The target was FAM96A, a MIP18 family protein from Anthoathecata. The site combined its N-terminal loop with an adjoining helix, where exposed aromatic side chains sit among acidic ones.

Target sequence: MSKIINPDCFDLVWEVYDIIRTIKDPERVETLEELHIVSKDLVQVNHYFDQSISIKVQFVPTVPHCSLASLIGLCIYVKLQENLLCNFKLDINIKENTHYKADAINKQMNDKERVAAALENPDVMKIVKQCI

Starting minibinder, 93 residues: GLEKFIQKTYNKLREVAKKNEDNEELNRLYARSRRLLNKKEITKEILKEVVKSMKKLIKVLKKKAKESEKEEKKVIKKIIKGLKELIKILEKQ

Structure prediction before any mutation:
């Protein structure tokens, strides 16, 4: 079917949040929503003049020293790529002042070569697939 | 046809959801239902998820109608009627 209703930015914020809220934490039984790692207010969507879509997702690790923060980011990336029907640019960041290495991890999560390498790692992707 | 009936029902639902942007459950369930209906291939599994999402939307809309003023309540009731009819059609697929 072609698109029944074309989503605007407001619609896309809720779509993005609905997709990511049910991702399971890699170390816990709970979802990202249940652990307050993600919230609707941490999702931003913009349409630009050229009709391109930009999606920004921030998240808050459960502890400032979470060793799996980049894996959470990868889960968000993969699930959005698999479930959104539009073309979009995606920025995923740890919220400022919620992790001691946020700046370094944010650079890694937005480095396309590092993300591509992680996606080619079968051990990493096995965990990702269990979480999304 | 069926596509236009879906569009008519969901256009009304979109307006209600936008007017009630603080109602997280309504907006999230609307977005989910729309995304499922927009999938390129609708398998039997996806069709079951569509029907399930419509049933959840009806429950949330009934709660919203109880707290809504007369004019909005009438619009919500029309949406519920449309969703119930769509469920009947889709369950025959």
């Amino acid at each position: 079917m072609s698109k029944i209703i074309n989503p605007d930015c407001f619609d896309l914020v809720w779509e993005v949040y609905d997709i990511i809220r049910t991702i399971k934490d890699p170390e816990r039984v709970e979802t990202l929503e249940e652990l307050h790692i993600v919230s609707k207010d941490l999702v931003q969507v913009n349409h630009y003049f050229d009709q391109s879509i930009s999606i920004k997702v921030q998240f808050v690790p459960t502890v400032p020293h979470c060793s799996l923060a980049s894996l959470i980011g990868l889960c968000i990336y993969v699930k959005l790529q698999e479930n959104l029907l539009c073309n979009f640019k995606l920025d995923i960041n740890i919220k400022e002042n919620t992790h001691y290495k946020a700046d370094a991890i944010n650079k890694q999560m937005n480095d396309k070569e590092r993300v591509a390498a992680a996606l080619e790692n079968p051990d990493v992707m096995k965990i990702v697939k269990q979480c999304i | 046809g069926l596509e236009k009936f879906i569009q008519k029902t969901y256009n009304k639902l979109r307006e209600v959801a936008k007017k009630n942007e603080d109602n997280e459950e309504l907006n999230r369930l609307y977005a989910r239902s729309r995304r499922l209906l927009n999938k390129k291939e609708i398998t039997k599994e996806i069709l079951k998820e569509v029907v399930k999402s419509m049933k959840k939307l009806i429950k949330v809309l009934k709660k919203k109608a109880k707290e809504s003023e007369k004019e909005e309540k009438k619009v919500i009731k029309k949406i519920i009627k449309g969703l119930k009819e769509l469920i009947k059609i889709l369950e025959k697929q």

Every structure and binding outcome here is a computed prediction, with no measured affinity behind it. At the start, binder helix 1 ran along the target's loop, while helix 2 crossed target W14, E15 and D18. Residues below belong to the binder unless marked as the target's.

## Step 1: A31V

One change was made to the binder, A31V, and the predicted outcome was a decline in binding. In helix 2, A31 had rested against target W14 and E15. Branched valine may have fitted poorly among its neighbours, but the variant had no reliable pose to confirm that. Alanine stayed.

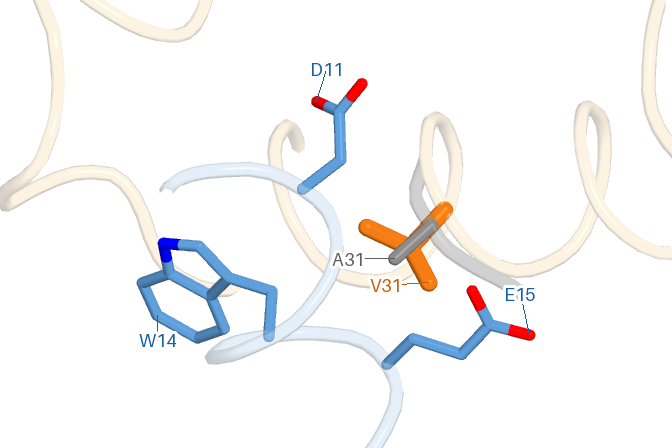
A31V beside target D11, W14 and E15, with the old side chain gray, the new one orange and target residues blue. In every panel, a dashed line is a polar contact in that particular model; only those that persist from model to model count as bonds in the text.

## Step 2: Q7W

Predicted affinity after Q7W was about unchanged. Like glutamine, tryptophan at this helix 1 position lay against target I4 and hydrogen-bonded to its backbone, so the larger ring found no new partner. It was not kept.

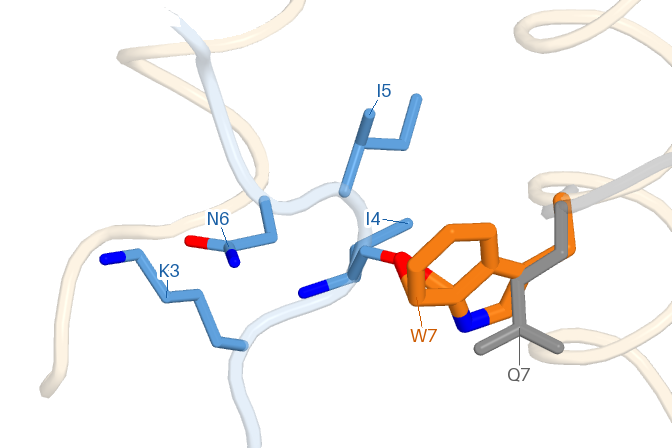
Q7W with target K3, I4, I5 and N6.

## Step 3: R14K, R28Y, I42L

The R14K, R28Y, I42L variant was predicted to bind far worse than the best design so far, and was dropped. R14 had formed a salt bridge with target D11, and R28 with target D18, while loop residue I42 only grazed target M1. Disturbed charge pairing may have hurt, but the variant could not be placed with confidence.

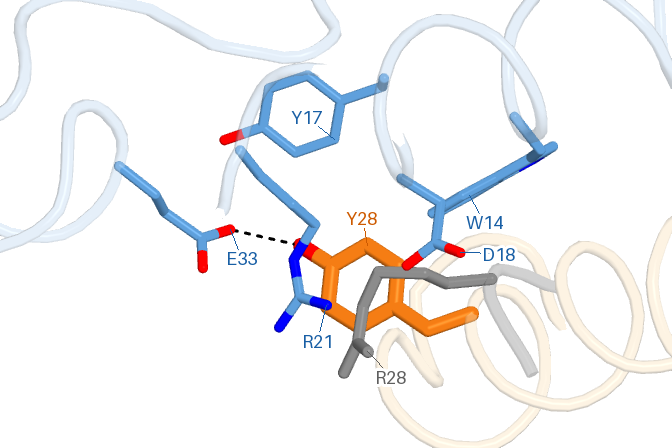
R28Y among target W14, Y17, D18 and R21.

## Step 4: Q7W, R28L, A31V, S68A

Q7W, R28L, A31V and S68A were made together, and the predicted outcome was an improvement. L28 still lay against target W14, D18 and R21, giving up arginine's salt bridge but also its like-charge approach to target R21. W7 and V31 retained their predecessors' contacts, and loop residue A68 had no lasting ones. Nearby, Y30 gained a hydrogen bond to target D11.

Since A31V alone had hurt, valine perhaps needed leucine beside it to form a nonpolar patch over target W14, though that was never isolated. All four were carried forward.

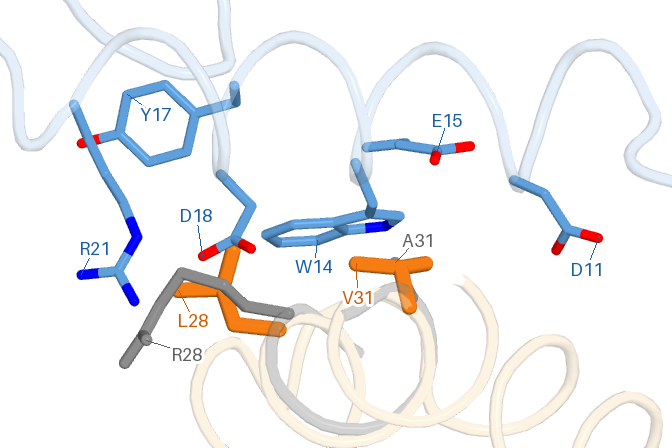
R28L and A31V facing target W14, E15, D18 and R21.

## Step 5: Y30E

Predicted affinity after Y30E was sharply reduced. Y30 in helix 2 had leaned on and hydrogen-bonded to target D11. Glutamate would put a negative charge beside that aspartate, a plausible cause, although no dependable pose emerged. Tyrosine stayed.

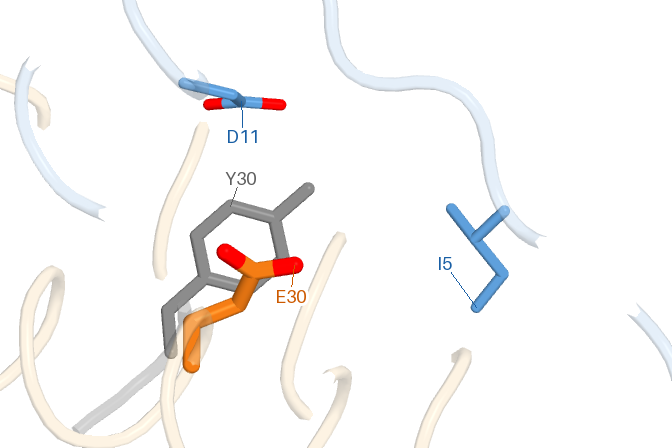
Y30E near target I5 and D11.

## Step 6: R35K

The R35K variant was modelled as about as good a binder as the best design so far. Lysine in helix 2 kept the salt bridge to target E15 but no longer reached target D18 or I19. New bridges elsewhere, from R14 to target D8 and E21 to target K40, may have compensated. Arginine was retained.

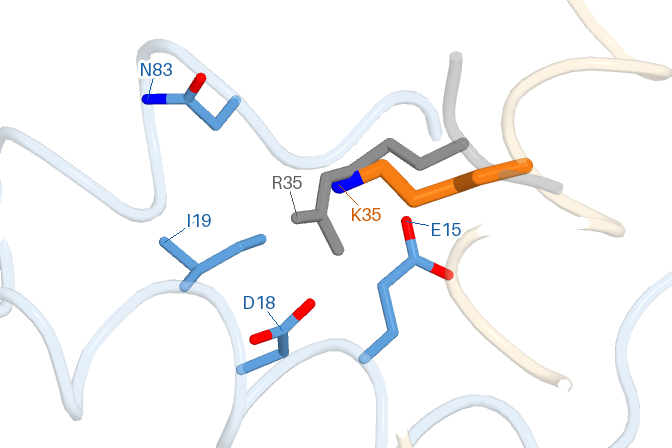
R35K with target E15, D18, I19 and N83.

## Step 7: R32Y, R34M

Helix 2 received R32Y and R34M, and the predicted outcome was a steep decline. R32 had only brushed target D18, whereas R34 had touched target I5 and P7 and formed salt bridges with target D11 and E15. Losing the charge at 34 seems the likelier cause, but the substitutions were not separated and the pose was uncertain. Neither was kept.

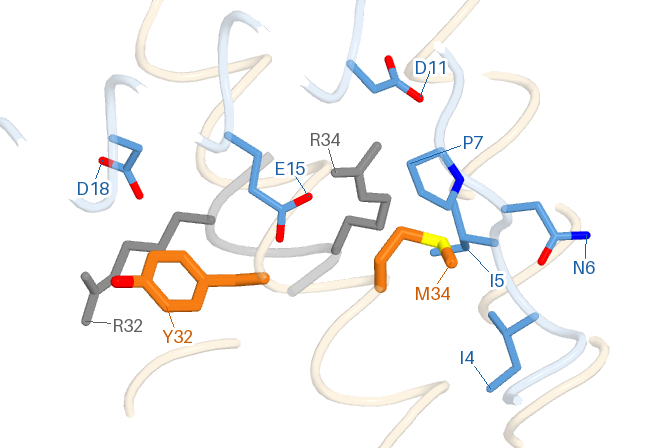
R34M and R32Y, overlaid on the earlier design's pose, near target I5, P7, D11, E15 and D18.

## Step 8: N27I, N38L

Computed affinity after N27I and N38L was improved. In helix 2, I27 met target F10 and W14 as asparagine had, and L38 settled against target I5, which N38 had only skimmed. Nonpolar side chains probably suited these greasy partners better than amides, even though helix 1 lost some contact with the target's loop. Both were carried forward.

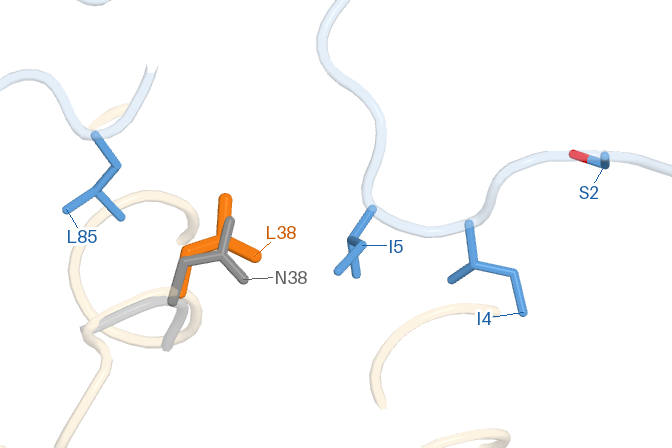
N38L beside target S2, I4, I5 and L85.

## Step 9: S53T

The S53T variant was predicted to be a better binder than the best design so far, and was kept. Neither side chain at this helix 3 position made lasting contact with the target, and L38 lost its contact with target I5. The contacts do not explain the gain.

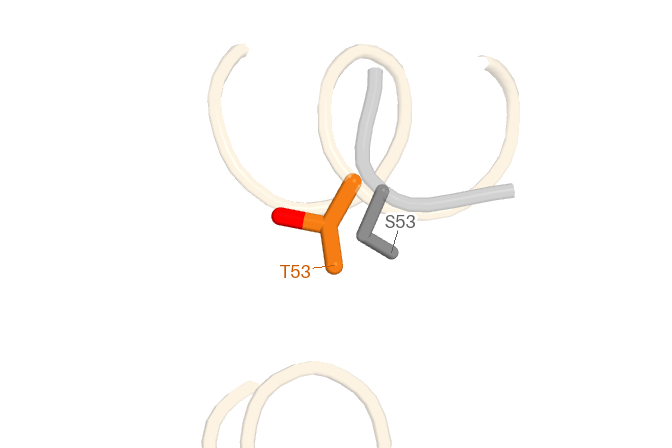
S53T, with no target residue near enough to draw.

## Step 10: K18F, R35H, K39M

The binder received K18F, R35H and K39M, and the predicted outcome was a large decline. F18 still touched target F10 but lost the salt bridge to target D8. H35 hydrogen-bonded to target E15 and the backbone of target N83, but lost the bridge to target D18. Loop position 39 remained marginal. Removing positive charges opposite an acidic surface probably cost more than the new bonds returned, and the set was dropped.

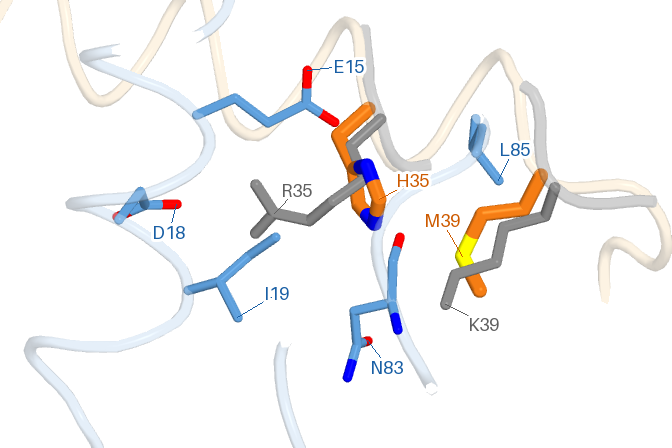
R35H and K39M near target E15, D18, N83 and L85.

## Step 11: K70G

Predicted affinity after K70G was essentially unchanged. This helix 4 position had no persistent target contact before or after, and lysine stayed.

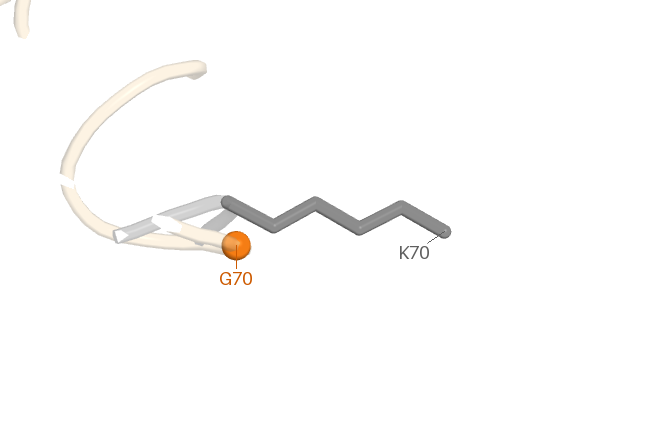
K70G, with no target residue within drawing range.

## Step 12: R14K, E15K, I46T

The R14K, E15K, I46T variant was predicted to bind better than the best design so far. K14 in helix 1 preserved the salt bridges to target D8 and D11 and lay against the latter, giving up arginine's contacts with target I5 and N6. K15 and helix 3 residue T46 made no stable target contact. The charge reversal at 15 might have helped attract the acidic site from a distance, but no substitution can be credited alone. All three were carried forward.

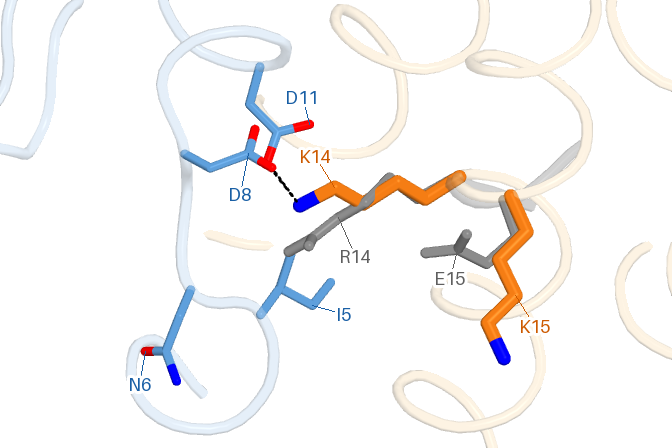
R14K and E15K with target I5, N6, D8 and D11.

## Step 13: I6M

I6M was made in helix 1, and the predicted outcome was no real change. Neither residue engaged the target consistently at this stage, so methionine apparently had little to add. It was not kept.

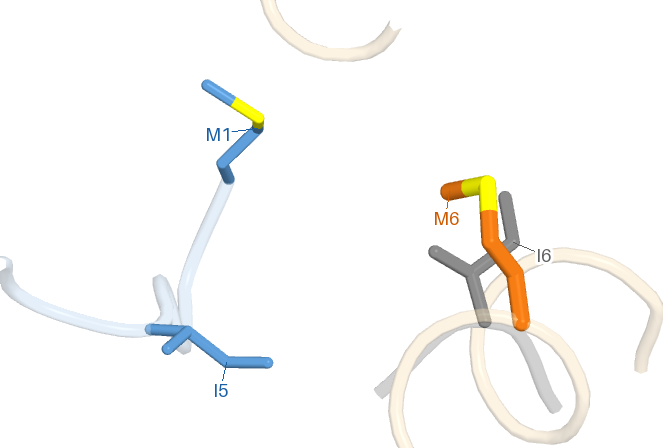
I6M near target M1 and I5.

## Step 14: E3R, L28T, L38I

Modelled affinity after E3R, L28T and L38I was greatly reduced. R3 still touched target I4 but lost glutamate's packing and backbone hydrogen bond with target M1. The shorter T28 scarcely reached target W14, D18 and R21, and I38 met target L85 instead of target I5. Any of these shifts could have loosened the interface, and none was kept.

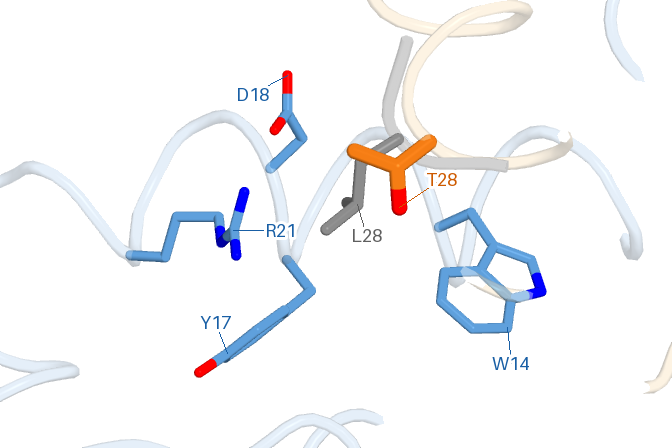
L28T opposite target W14, Y17, D18 and R21.

## Step 15: W7F, Y10M

The W7F, Y10M variant was expected to bind about as well as the best design so far. In helix 1, F7 covered target I4 and also reached target I5, while position 10 had no lasting contact either way. A smaller ring seemed sufficient, but the pair was not adopted.

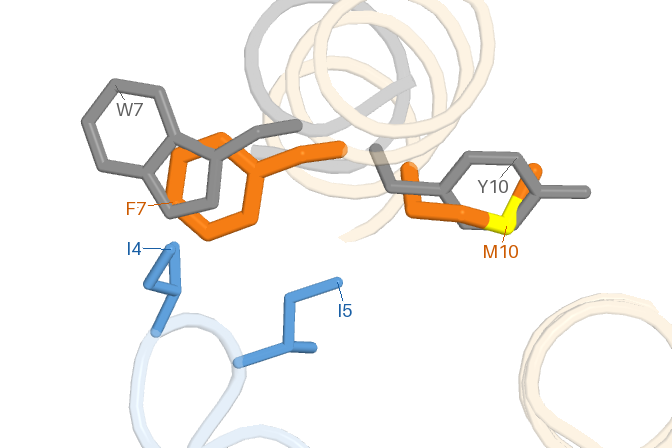
W7F and Y10M beside target I4 and I5.

## Step 16: L28F, R35I

L28F and R35I were introduced, and the predicted outcome was a severe decline. F28 added contact with target Y17, but I35 lost the salt bridges to target E15 and D18 and its reach to target I19. V31 also came away from target W14. Lost charge, crowding by the ring, or both may have been responsible. The pair was dropped.

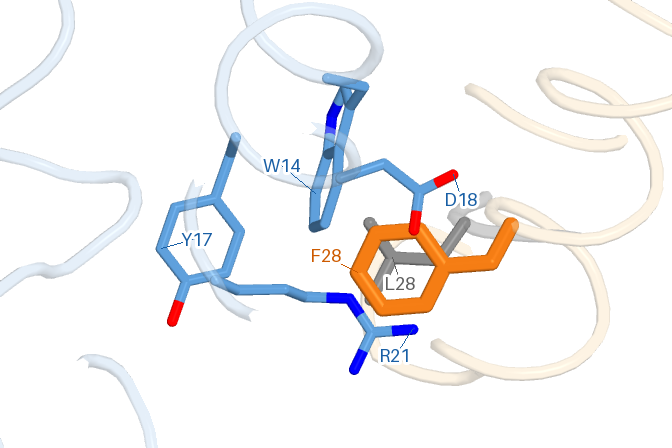
L28F among target W14, Y17, D18 and R21.

## Step 17: W7Q, L28R, V31A, I42L

Predicted affinity after W7Q, L28R, V31A and I42L was much reduced. R28 again put a positive charge near target R21, now without a bridge to target D18, and A31 lost valine's contact with that aspartate. Q7 still touched target I4, and L42 had no regular partner. This supported the idea that L28 and V31 worked together, without proving it. None was kept.

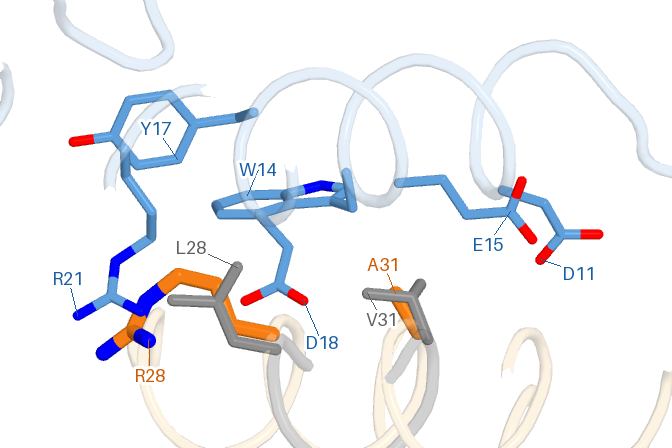
L28R and V31A facing target W14, E15, D18 and R21.

## The resulting design

The overall best came from step 12 and was predicted to bind far better than the start, with a confidently modelled interface. It carried Q7W, R14K, E15K, N27I, R28L, A31V, N38L, I46T, S53T and S68A.

Final sequence: GLEKFIWKTYNKLKKVAKKNEDNEELILLYVRSRRLLLKKEITKETLKEVVKTMKKLIKVLKKKAKEAEKEEKKVIKKIIKGLKELIKILEKQ

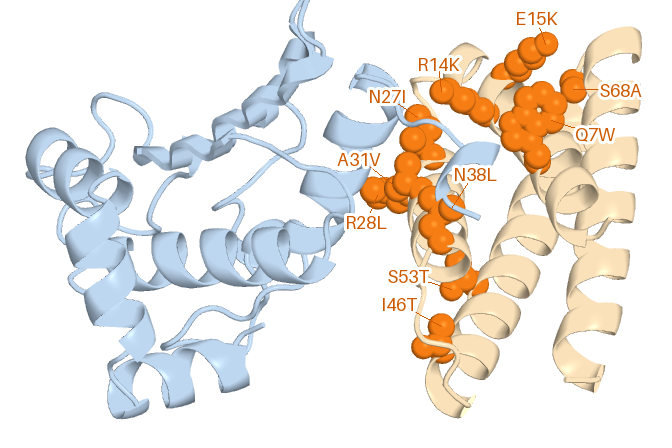
The whole final complex, with the target pale blue, the binder pale orange and side chains that differ from the start as orange spheres.

## What this target wants

The predictions favored a nonpolar centre on helix 2, with I27, L28 and V31 covering target W14 and I27 also reaching target F10. Valine at 31 was favored only in combination. Variants that put tyrosine, phenylalanine, threonine or arginine at 28 all fared far worse, though each carried other substitutions.

Around that centre, they favored positive side chains facing the target's acids: K14 and K18 toward target D8, K14 also toward target D11, R32 toward target D18, and arginine or lysine at 35 toward target E15. Y30 supplied a neutral hydrogen-bonding partner for target D11. The target's N-terminal loop was held by E3, R34, L38 and a tolerant position 7.

The predictions argued against an acid at 30, and against sets of substitutions that stripped the positive charge from 18, 34 or 35.